# Side-chain replacements in a minibinder against MazF

The starting design is an 87-residue minibinder with three helices, and it rests against its target mainly through the first and third. The target is the mRNA interferase MazF from Micromonosporaceae. All structures and binding outcomes described here are computed, not measured.

Target sequence: MRATPPHDSGADGAPGVPAPADFTAAVPEAAAARMRQGEVWTVGDRSDLRYRVLVLTGDNYNDRANAAPLCAPIVRLRGAEDLPPHAVPLAEQDPITGIVVLNRLRRLPAHAGAERIGMITGSSMVRLHAALRALFEL

Starting design: MKIELSDKAFDIILAIFIGRINGDTKYSELSPEQLRSFRRLKAENGFPTDDEKDPDAIVTREELMEIAARALKKLAEDMGLIPADSQ

The predicted pose of the binder on its target:
Amino acid sequence: MRATPPHDSGADGAPGVPAPADFTAAVPEAAAARMRQGEVWTVGDRSDLRYRVLVLTGDNYNDRANAAPLCAPIVRLRGAEDLPPHAVPLAEQDPITGIVVLNRLRRLPAHAGAERIGMITGSSMVRLHAALRALFEL
Amino acid sequence: MKIELSDKAFDIILAIFIGRINGDTKYSELSPEQLRSFRRLKAENGFPTDDEKDPDAIVTREELMEIAARALKKLAEDMGLIPADSQ
Repeated sequence: MRATPPHDSGADGAPGVPAPADFTAAVPEAAAARMRQGEVWTVGDRSDLRYRVLVLTGDNYNDRANAAPLCAPIVRLRGAEDLPPHAVPLAEQDPITGIVVLNRLRRLPAHAGAERIGMITGSSMVRLHAALRALFEL
Repeated sequence: MKIELSDKAFDIILAIFIGRINGDTKYSELSPEQLRSFRRLKAENGFPTDDEKDPDAIVTREELMEIAARALKKLAEDMGLIPADSQ
């Protein structure tokens, strides 16, 4: 079981086994509830590095034995930062506040502690789908 | 549905393939070892490998673009961005 932390620069020296259909990481069966599209999770087992992600892949990907859900980070805008071109702000009705950064998609690390926070609203999912379509010109 | 990747979308997909955290990745930045590992991705995605008996062959940019486009199609279908019965 292999995972790369999303914030750790150590990931740049150890690209895993990339498989476009699989994304080549496994989530331990006993440690994880099955992640579903639209869920927000907190990931990381160290107190100095925890981060929030939004699950983008659906049941076909997420139910596979070697599931490697594709996630987008959720960050806060700080100071004078403008919204990046591929970012989607979450709404007040979503489980947390933040900005979903769609051009920094990552496989979820298999070893990270993970805790489900909630599910984004349908209206936020529609905005995310529109942004993903624009990003990939679909 | 046939997907054609822009150069920018391709670079983003490459970054996903190698686990890069920030931004995108150009084909020219990939090491020979990374390009050899993508040959396994051809087989896993149902692409025929013309040189199946040469595990050291390096994946060309055109081949990797095809792998990435197929991967994006499967992801897009799974995420609900395009219909699974594409035209």

Binder residues Ala9, Ile12, Ile13 and Leu72 gather around target Phe136, in a helix near the target's C terminus, while binder Leu81 lies against target His129, Leu132, Arg133 and Leu138. Binder Ile16 reaches a hydrophobic patch around target Leu70, and binder Asp78 and Met79 add hydrogen bonds. Each variant is made from the current lead, initially this design, and compared with it.

## 1. Phenylalanine in place of Lys74

Binder Lys74, in helix 3, has no consistent contact with the target. With phenylalanine introduced, the predicted affinity falls sharply.

The new ring meets target Tyr61, and the binder shifts. Salt bridges form to target Arg64 and Arg107, but binder Ile3, Ile12 and Ile16 lose their respective contacts with target Leu138, Leu135 and Leu105. The lost hydrophobic packing probably outweighs the gains.

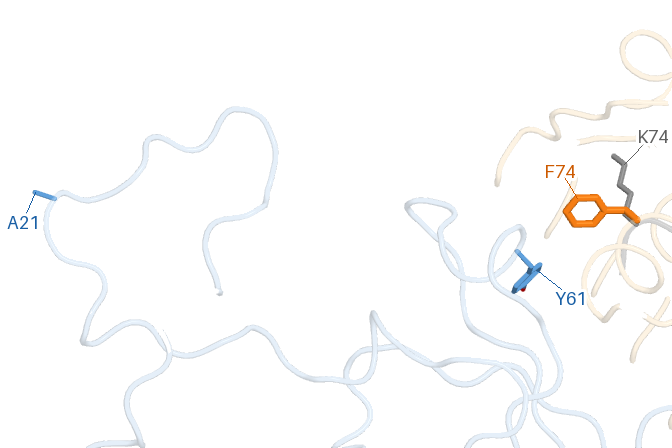
Phenylalanine (orange) in place of binder Lys74 (gray), with target Ala21 and Tyr61 (blue). Dashes in these pictures mark polar contacts in a single prediction; the discussion ignores those that don't recur across predictions.

## 2. Proline in place of Gly80

Binder Gly80, in the loop after helix 3, grazes target His129 and Arg133. The main point about proline here is that it greatly weakens the predicted interaction.

The variant cannot be placed reliably on the target. Glycine allows backbone angles that proline forbids, so the replacement may distort the turn that positions binder Met79 and Leu81.

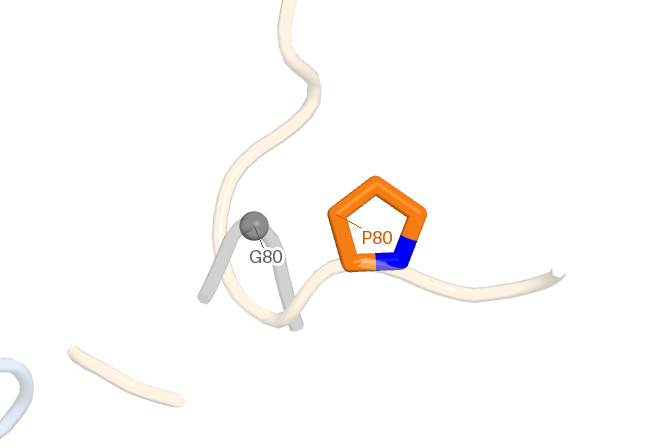
Proline in place of binder Gly80, overlaid on the earlier pose, with no target residue near enough to draw.

## 3. Arginine in place of Ile16

Binder Ile16, in helix 1, sits against target Phe23, Leu70 and Leu105. For arginine at this position, predicted binding is much lower.

No dependable binding arrangement emerges. A likely reason is the cost of burying a long, charged side chain among nonpolar ones, near target Arg107.

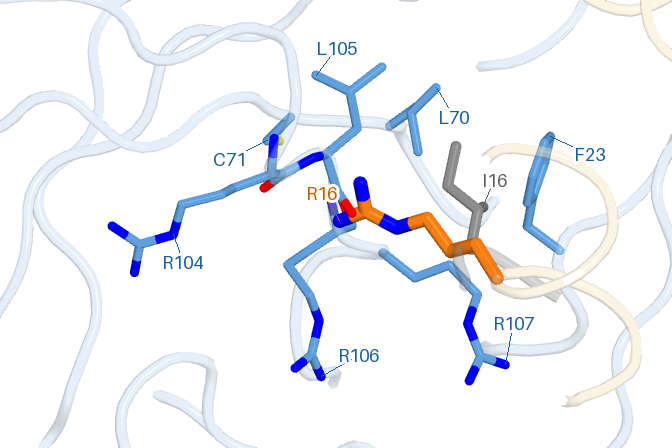
Arginine in place of binder Ile16, overlaid on the earlier pose, with target residues including Phe23, Leu70, Leu105 and Arg107.

## 4. Methionine in place of Glu44

Binder Glu44, in helix 2, makes no lasting target contact in the starting design. The model estimates that methionine here diminishes binding severely.

Methionine finds no partner either, and the binder adopts another pose. Local contacts do not explain the result, although losing a negative charge could matter near the target's arginines.

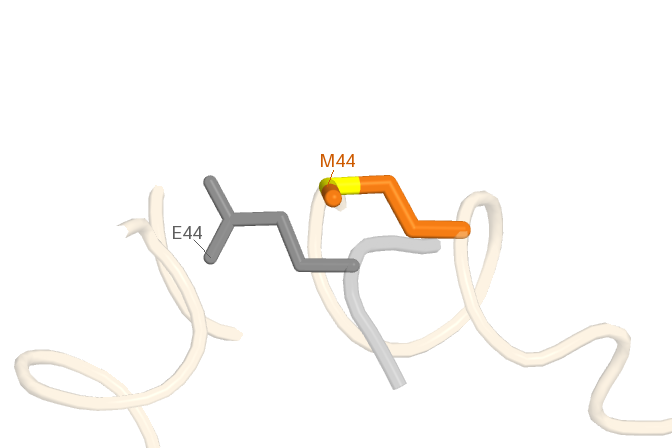
Methionine in place of binder Glu44, with no target residue within drawing range.

## 5. Lysine in place of Gly19

Binder Gly19, in the loop after helix 1, brushes target Ala11 and Arg107. All told, the lysine variant is predicted to bind the target far more weakly.

The binder sits differently, and the lysine forms no stable contact. Reduced loop flexibility or repulsion from target Arg107 may disfavor the original arrangement.

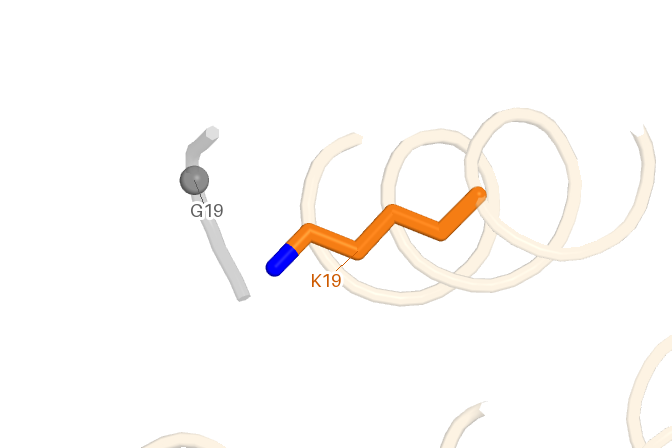
Lysine in place of binder Gly19, with no target residue close enough to show.

## 6. Leucine in place of Ile18

Binder Ile18, in helix 1, has only marginal contact with target Pro18. In essence, leucine here pushes predicted binding steeply downward.

The leucine meets target Asn103 in a different pose. The contacts offer no clear reason why so conservative a replacement has so large an effect.

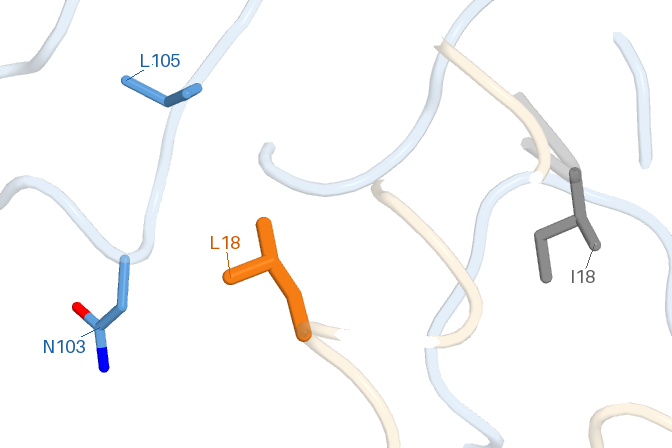
Leucine in place of binder Ile18, shown in the new pose with target Asn103 and Leu105.

## 7. Valine in place of Leu81

Binder Leu81, in the loop after helix 3, nestles against target His129, Leu132, Arg133 and Leu138, and its backbone hydrogen-bonds to Arg133. With valine introduced, the computed affinity drops substantially.

Valine keeps these interactions except the one with target Leu138. The binder shifts, and its Asp78 loses a hydrogen bond to the backbone of target Asn60. The shorter side chain probably cannot span this surface.

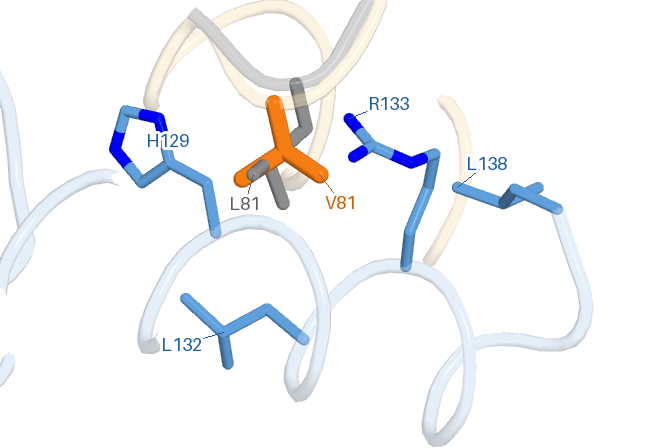
Valine in place of binder Leu81, with target His129, Leu132, Arg133 and Leu138.

## 8. Lysine in place of Ala84

Binder Ala84, in the C-terminal tail, has no regular partner on the target. What matters about lysine here is that it strengthens the predicted interaction. This variant becomes the current lead, and Lys84 is carried forward.

The lysine just reaches target Asn60, and the pose shifts. So light a contact is unlikely to explain the gain alone, and the adjusted seating may contribute.

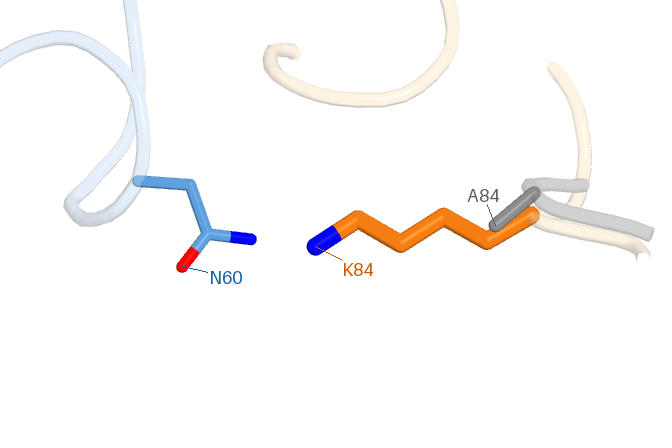
Lysine in place of binder Ala84, with target Asn60.

## 9. Aspartate in place of Ala15

Binder Ala15, in helix 1, does not consistently touch the target. For aspartate at this site, modelled binding is far lower.

The aspartate forms a salt bridge with target Arg107, and the shifted binder gains contacts with target Arg64 and Tyr61. However, binder Ser6, Ala9 and Ile12 lose their respective contacts with target Glu137, Phe136 and Leu135. As in variant 1, new salt bridges appear not to compensate for loosening the hold on the target's C terminus.

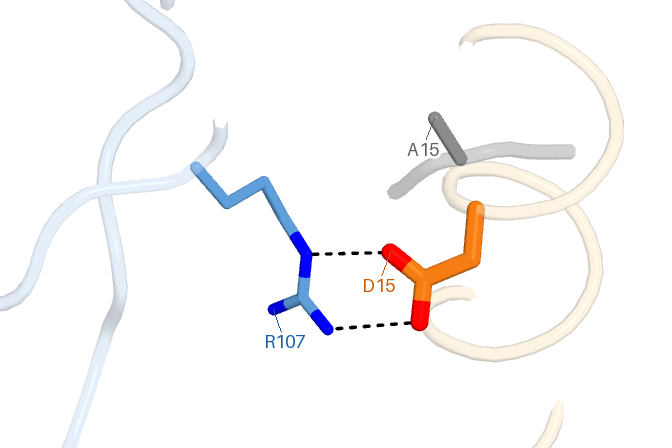
Aspartate in place of binder Ala15, shown in the new pose with target Arg107.

## 10. Methionine in place of Glu44, with Lys84 present

In the current lead, binder Glu44 lightly touches target Arg64 from helix 2. The model estimates that methionine diminishes binding greatly in this background too.

The pose changes, and methionine has no persistent target contact. Both results at this position fit a preference for a negative charge near target Arg64, though neither proves it.

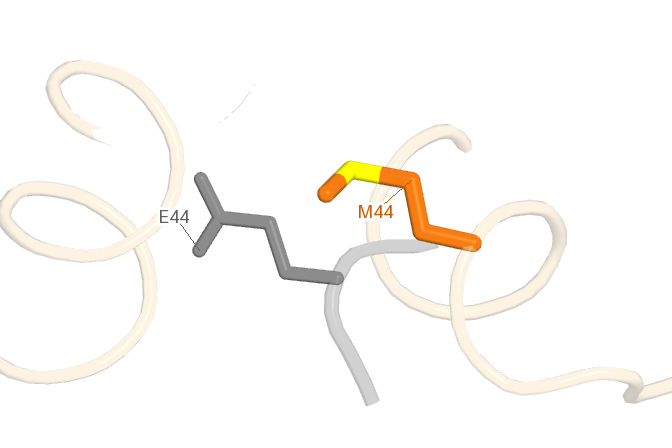
Methionine in place of binder Glu44, with no target residue near enough to appear.

## 11. Histidine in place of Lys8

Binder Lys8, in helix 1, lies against target His86 and hydrogen-bonds to it. Overall, the histidine variant is predicted to bind about as well as the current lead, so Lys8 stays.

Histidine loses the hydrogen bond and only skims target His86, Leu135 and Glu137. This suggests that the bond contributes little, as is common where water can substitute.

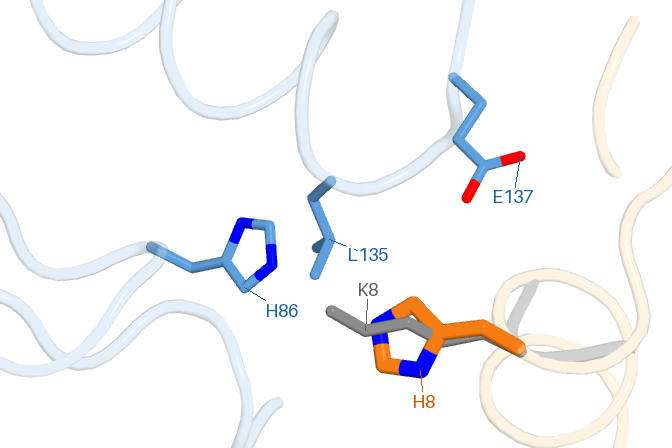
Histidine in place of binder Lys8, with target His86, Leu135 and Glu137.

## 12. Threonine in place of Ser6

Binder Ser6, in the loop before helix 1, hydrogen-bonds to target Glu137. Put simply, threonine pushes predicted binding upward. The variant becomes the current lead, carrying both Thr6 and Lys84.

Threonine preserves the hydrogen bond and also rests against target Glu137, while binder Ile16 gains contact with target Phe136. The extra methyl group plausibly improves packing without sacrificing the hydroxyl.

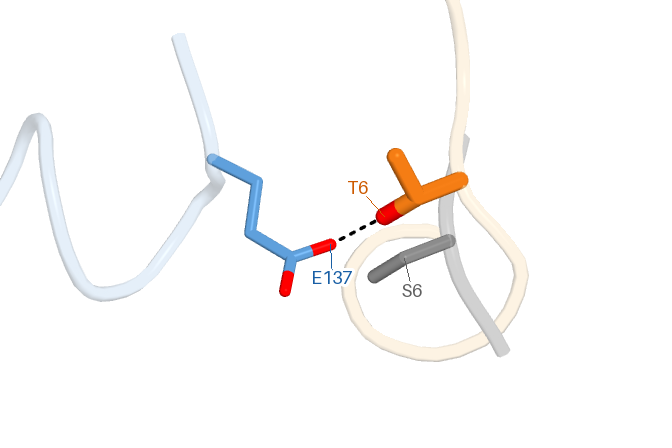
Threonine in place of binder Ser6, with target Glu137.

## 13. Aspartate in place of Ala15, with Thr6 present

Binder Ala15, in helix 1, still lacks a regular target contact. With aspartate introduced, the expected affinity falls steeply.

This time the aspartate forms no salt bridge, and the binder takes a different pose. A large loss both with and without the bridge suggests that aspartate itself suits the site poorly, perhaps because it favors a helix much less than alanine does.

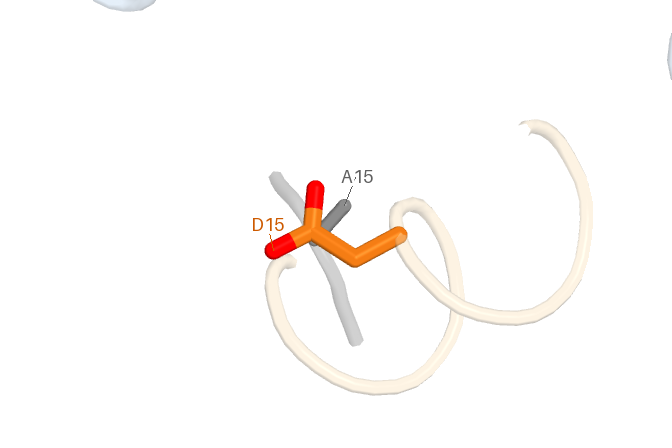
Aspartate in place of binder Ala15, with no target residue within drawing range.

## 14. Phenylalanine in place of Ile16

Binder Ile16 now contacts target Leu70, Arg107 and Phe136 from helix 1. The key finding for phenylalanine is that it severely weakens the modelled interaction.

The binder shifts, and the ring makes no sustained contact. Together with the arginine result, this suggests that the site needs a compact side chain as well as a nonpolar one.

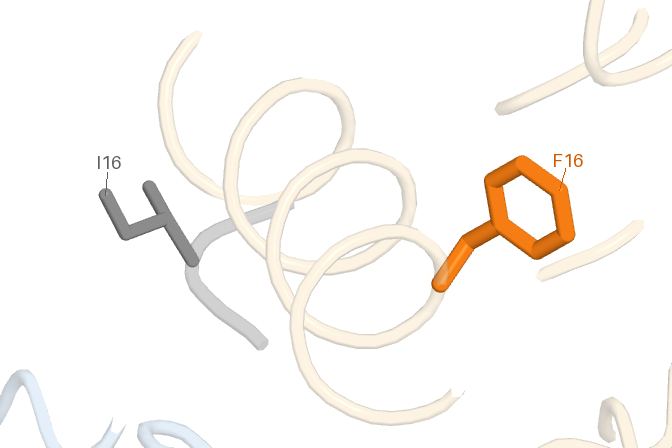
Phenylalanine in place of binder Ile16, with no target residue close enough to show.

## 15. Phenylalanine in place of Arg40

Binder Arg40, in helix 2, makes glancing contact with target Asn66. For phenylalanine here, computed binding is much lower.

The ring has no steady partner, and binder Phe17 loses its contact with target Tyr61. The effect may be indirect, but these small changes do not fully account for its size.

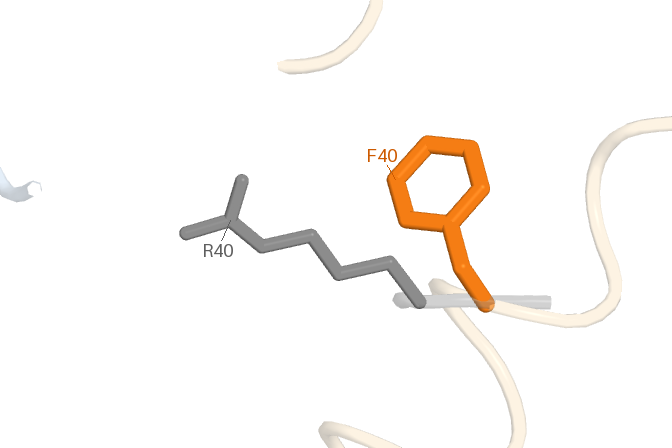
Phenylalanine in place of binder Arg40, with no target residue near enough to draw.

## 16. Leucine in place of Phe17

Binder Phe17, in helix 1, lies against target Tyr61 and Arg107. The model estimates that leucine diminishes binding, though less drastically than the preceding replacement.

Leucine only grazes those residues. Nearby packing rearranges, with contacts gained at target Leu70 and Leu105 and lost at Arg107, Phe136 and Leu138. A broad aromatic face probably suits the flat groups of tyrosine and arginine better.

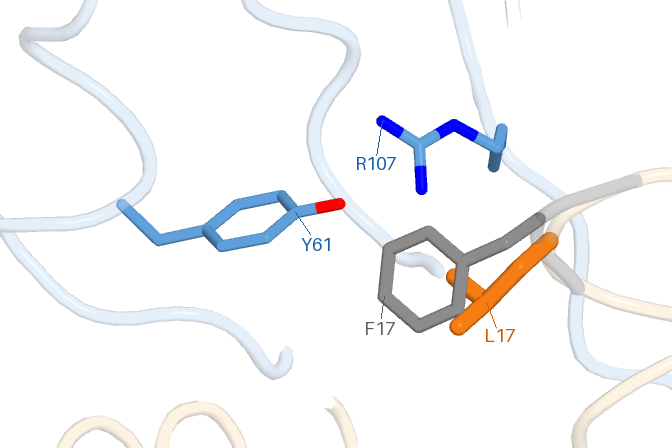
Leucine in place of binder Phe17, with target Tyr61 and Arg107.

## 17. Leucine in place of Arg39

Binder Arg39, in helix 2, has no sustained contact with the target. All told, the leucine variant is expected to bind far more weakly.

Leucine makes no such contact either, yet the pose changes. The contacts leave this result unexplained.

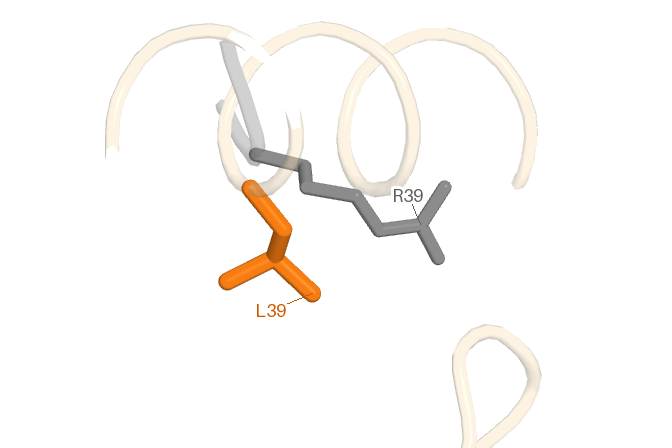
Leucine in place of binder Arg39, with no target residue near enough to appear.

## 18. Isoleucine in place of Leu81

Binder Leu81 still spans target His129, Leu132, Arg133 and Leu138 from its loop, with a backbone hydrogen bond to Arg133. Essentially, isoleucine moves predicted binding neither up nor down, and Leu81 is retained.

Isoleucine lacks the hydrogen bond but touches all the same residues. Because valine is also beta-branched and fares much worse, reaching target Leu138 appears to matter more than branching.

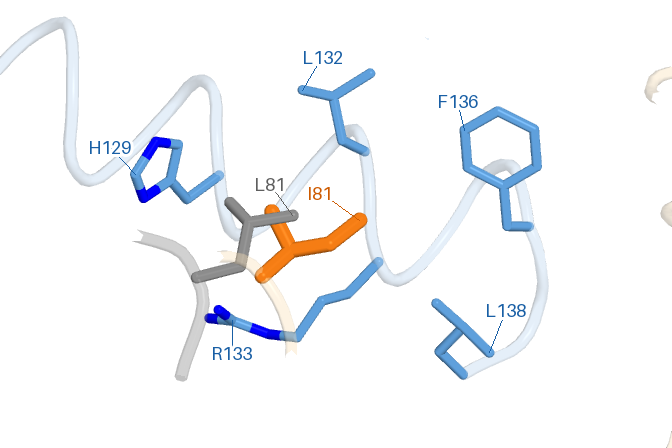
Isoleucine in place of binder Leu81, with target His129, Leu132, Arg133, Phe136 and Leu138.

## The final design and what the target favors

The best design carries threonine in place of Ser6 and lysine in place of Ala84. It is predicted to bind better than the starting design, and its interface is modelled with confidence.

Final design: MKIELTDKAFDIILAIFIGRINGDTKYSELSPEQLRSFRRLKAENGFPTDDEKDPDAIVTREELMEIAARALKKLAEDMGLIPKDSQ

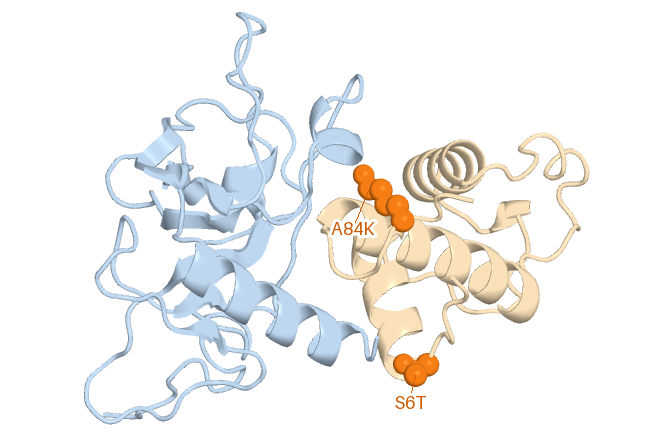
The whole final complex, with the target in pale blue, the binder in pale orange and binder Thr6 and Lys84 as orange spheres.

The predictions favor a close hydrophobic fit around target Leu135, Phe136 and Leu138, supplied by binder Ile3, Ala9, Ile12, Ile13, Ile16, Leu72, Met79 and Leu81. Among the residues tried, binder position 16 does best with compact isoleucine, position 17 with an aromatic ring, and position 81 with the reach of leucine or isoleucine.

Polar contacts surround this core. Binder Thr6 hydrogen-bonds to target Glu137, binder Asp78 to the backbone of target Gly58 and Asn60, and the backbone of binder Met79 to target Gln37 and His129. Binder Glu44 forms a salt bridge with target Arg64. Lysine is favored over alanine at binder position 84, while position 8 accepts lysine or histidine.

The predictions disfavor charge or bulk at binder position 16, aspartate at 15, valine at 81, and the replacements tried at Ile18, Gly19 and Gly80. They also disfavor hydrophobic replacements for binder Arg39, Arg40, Glu44 and Lys74, even where these residues scarcely touch the target. Above all, they favor preserving the packing around the target's C terminus over gaining salt bridges at its expense.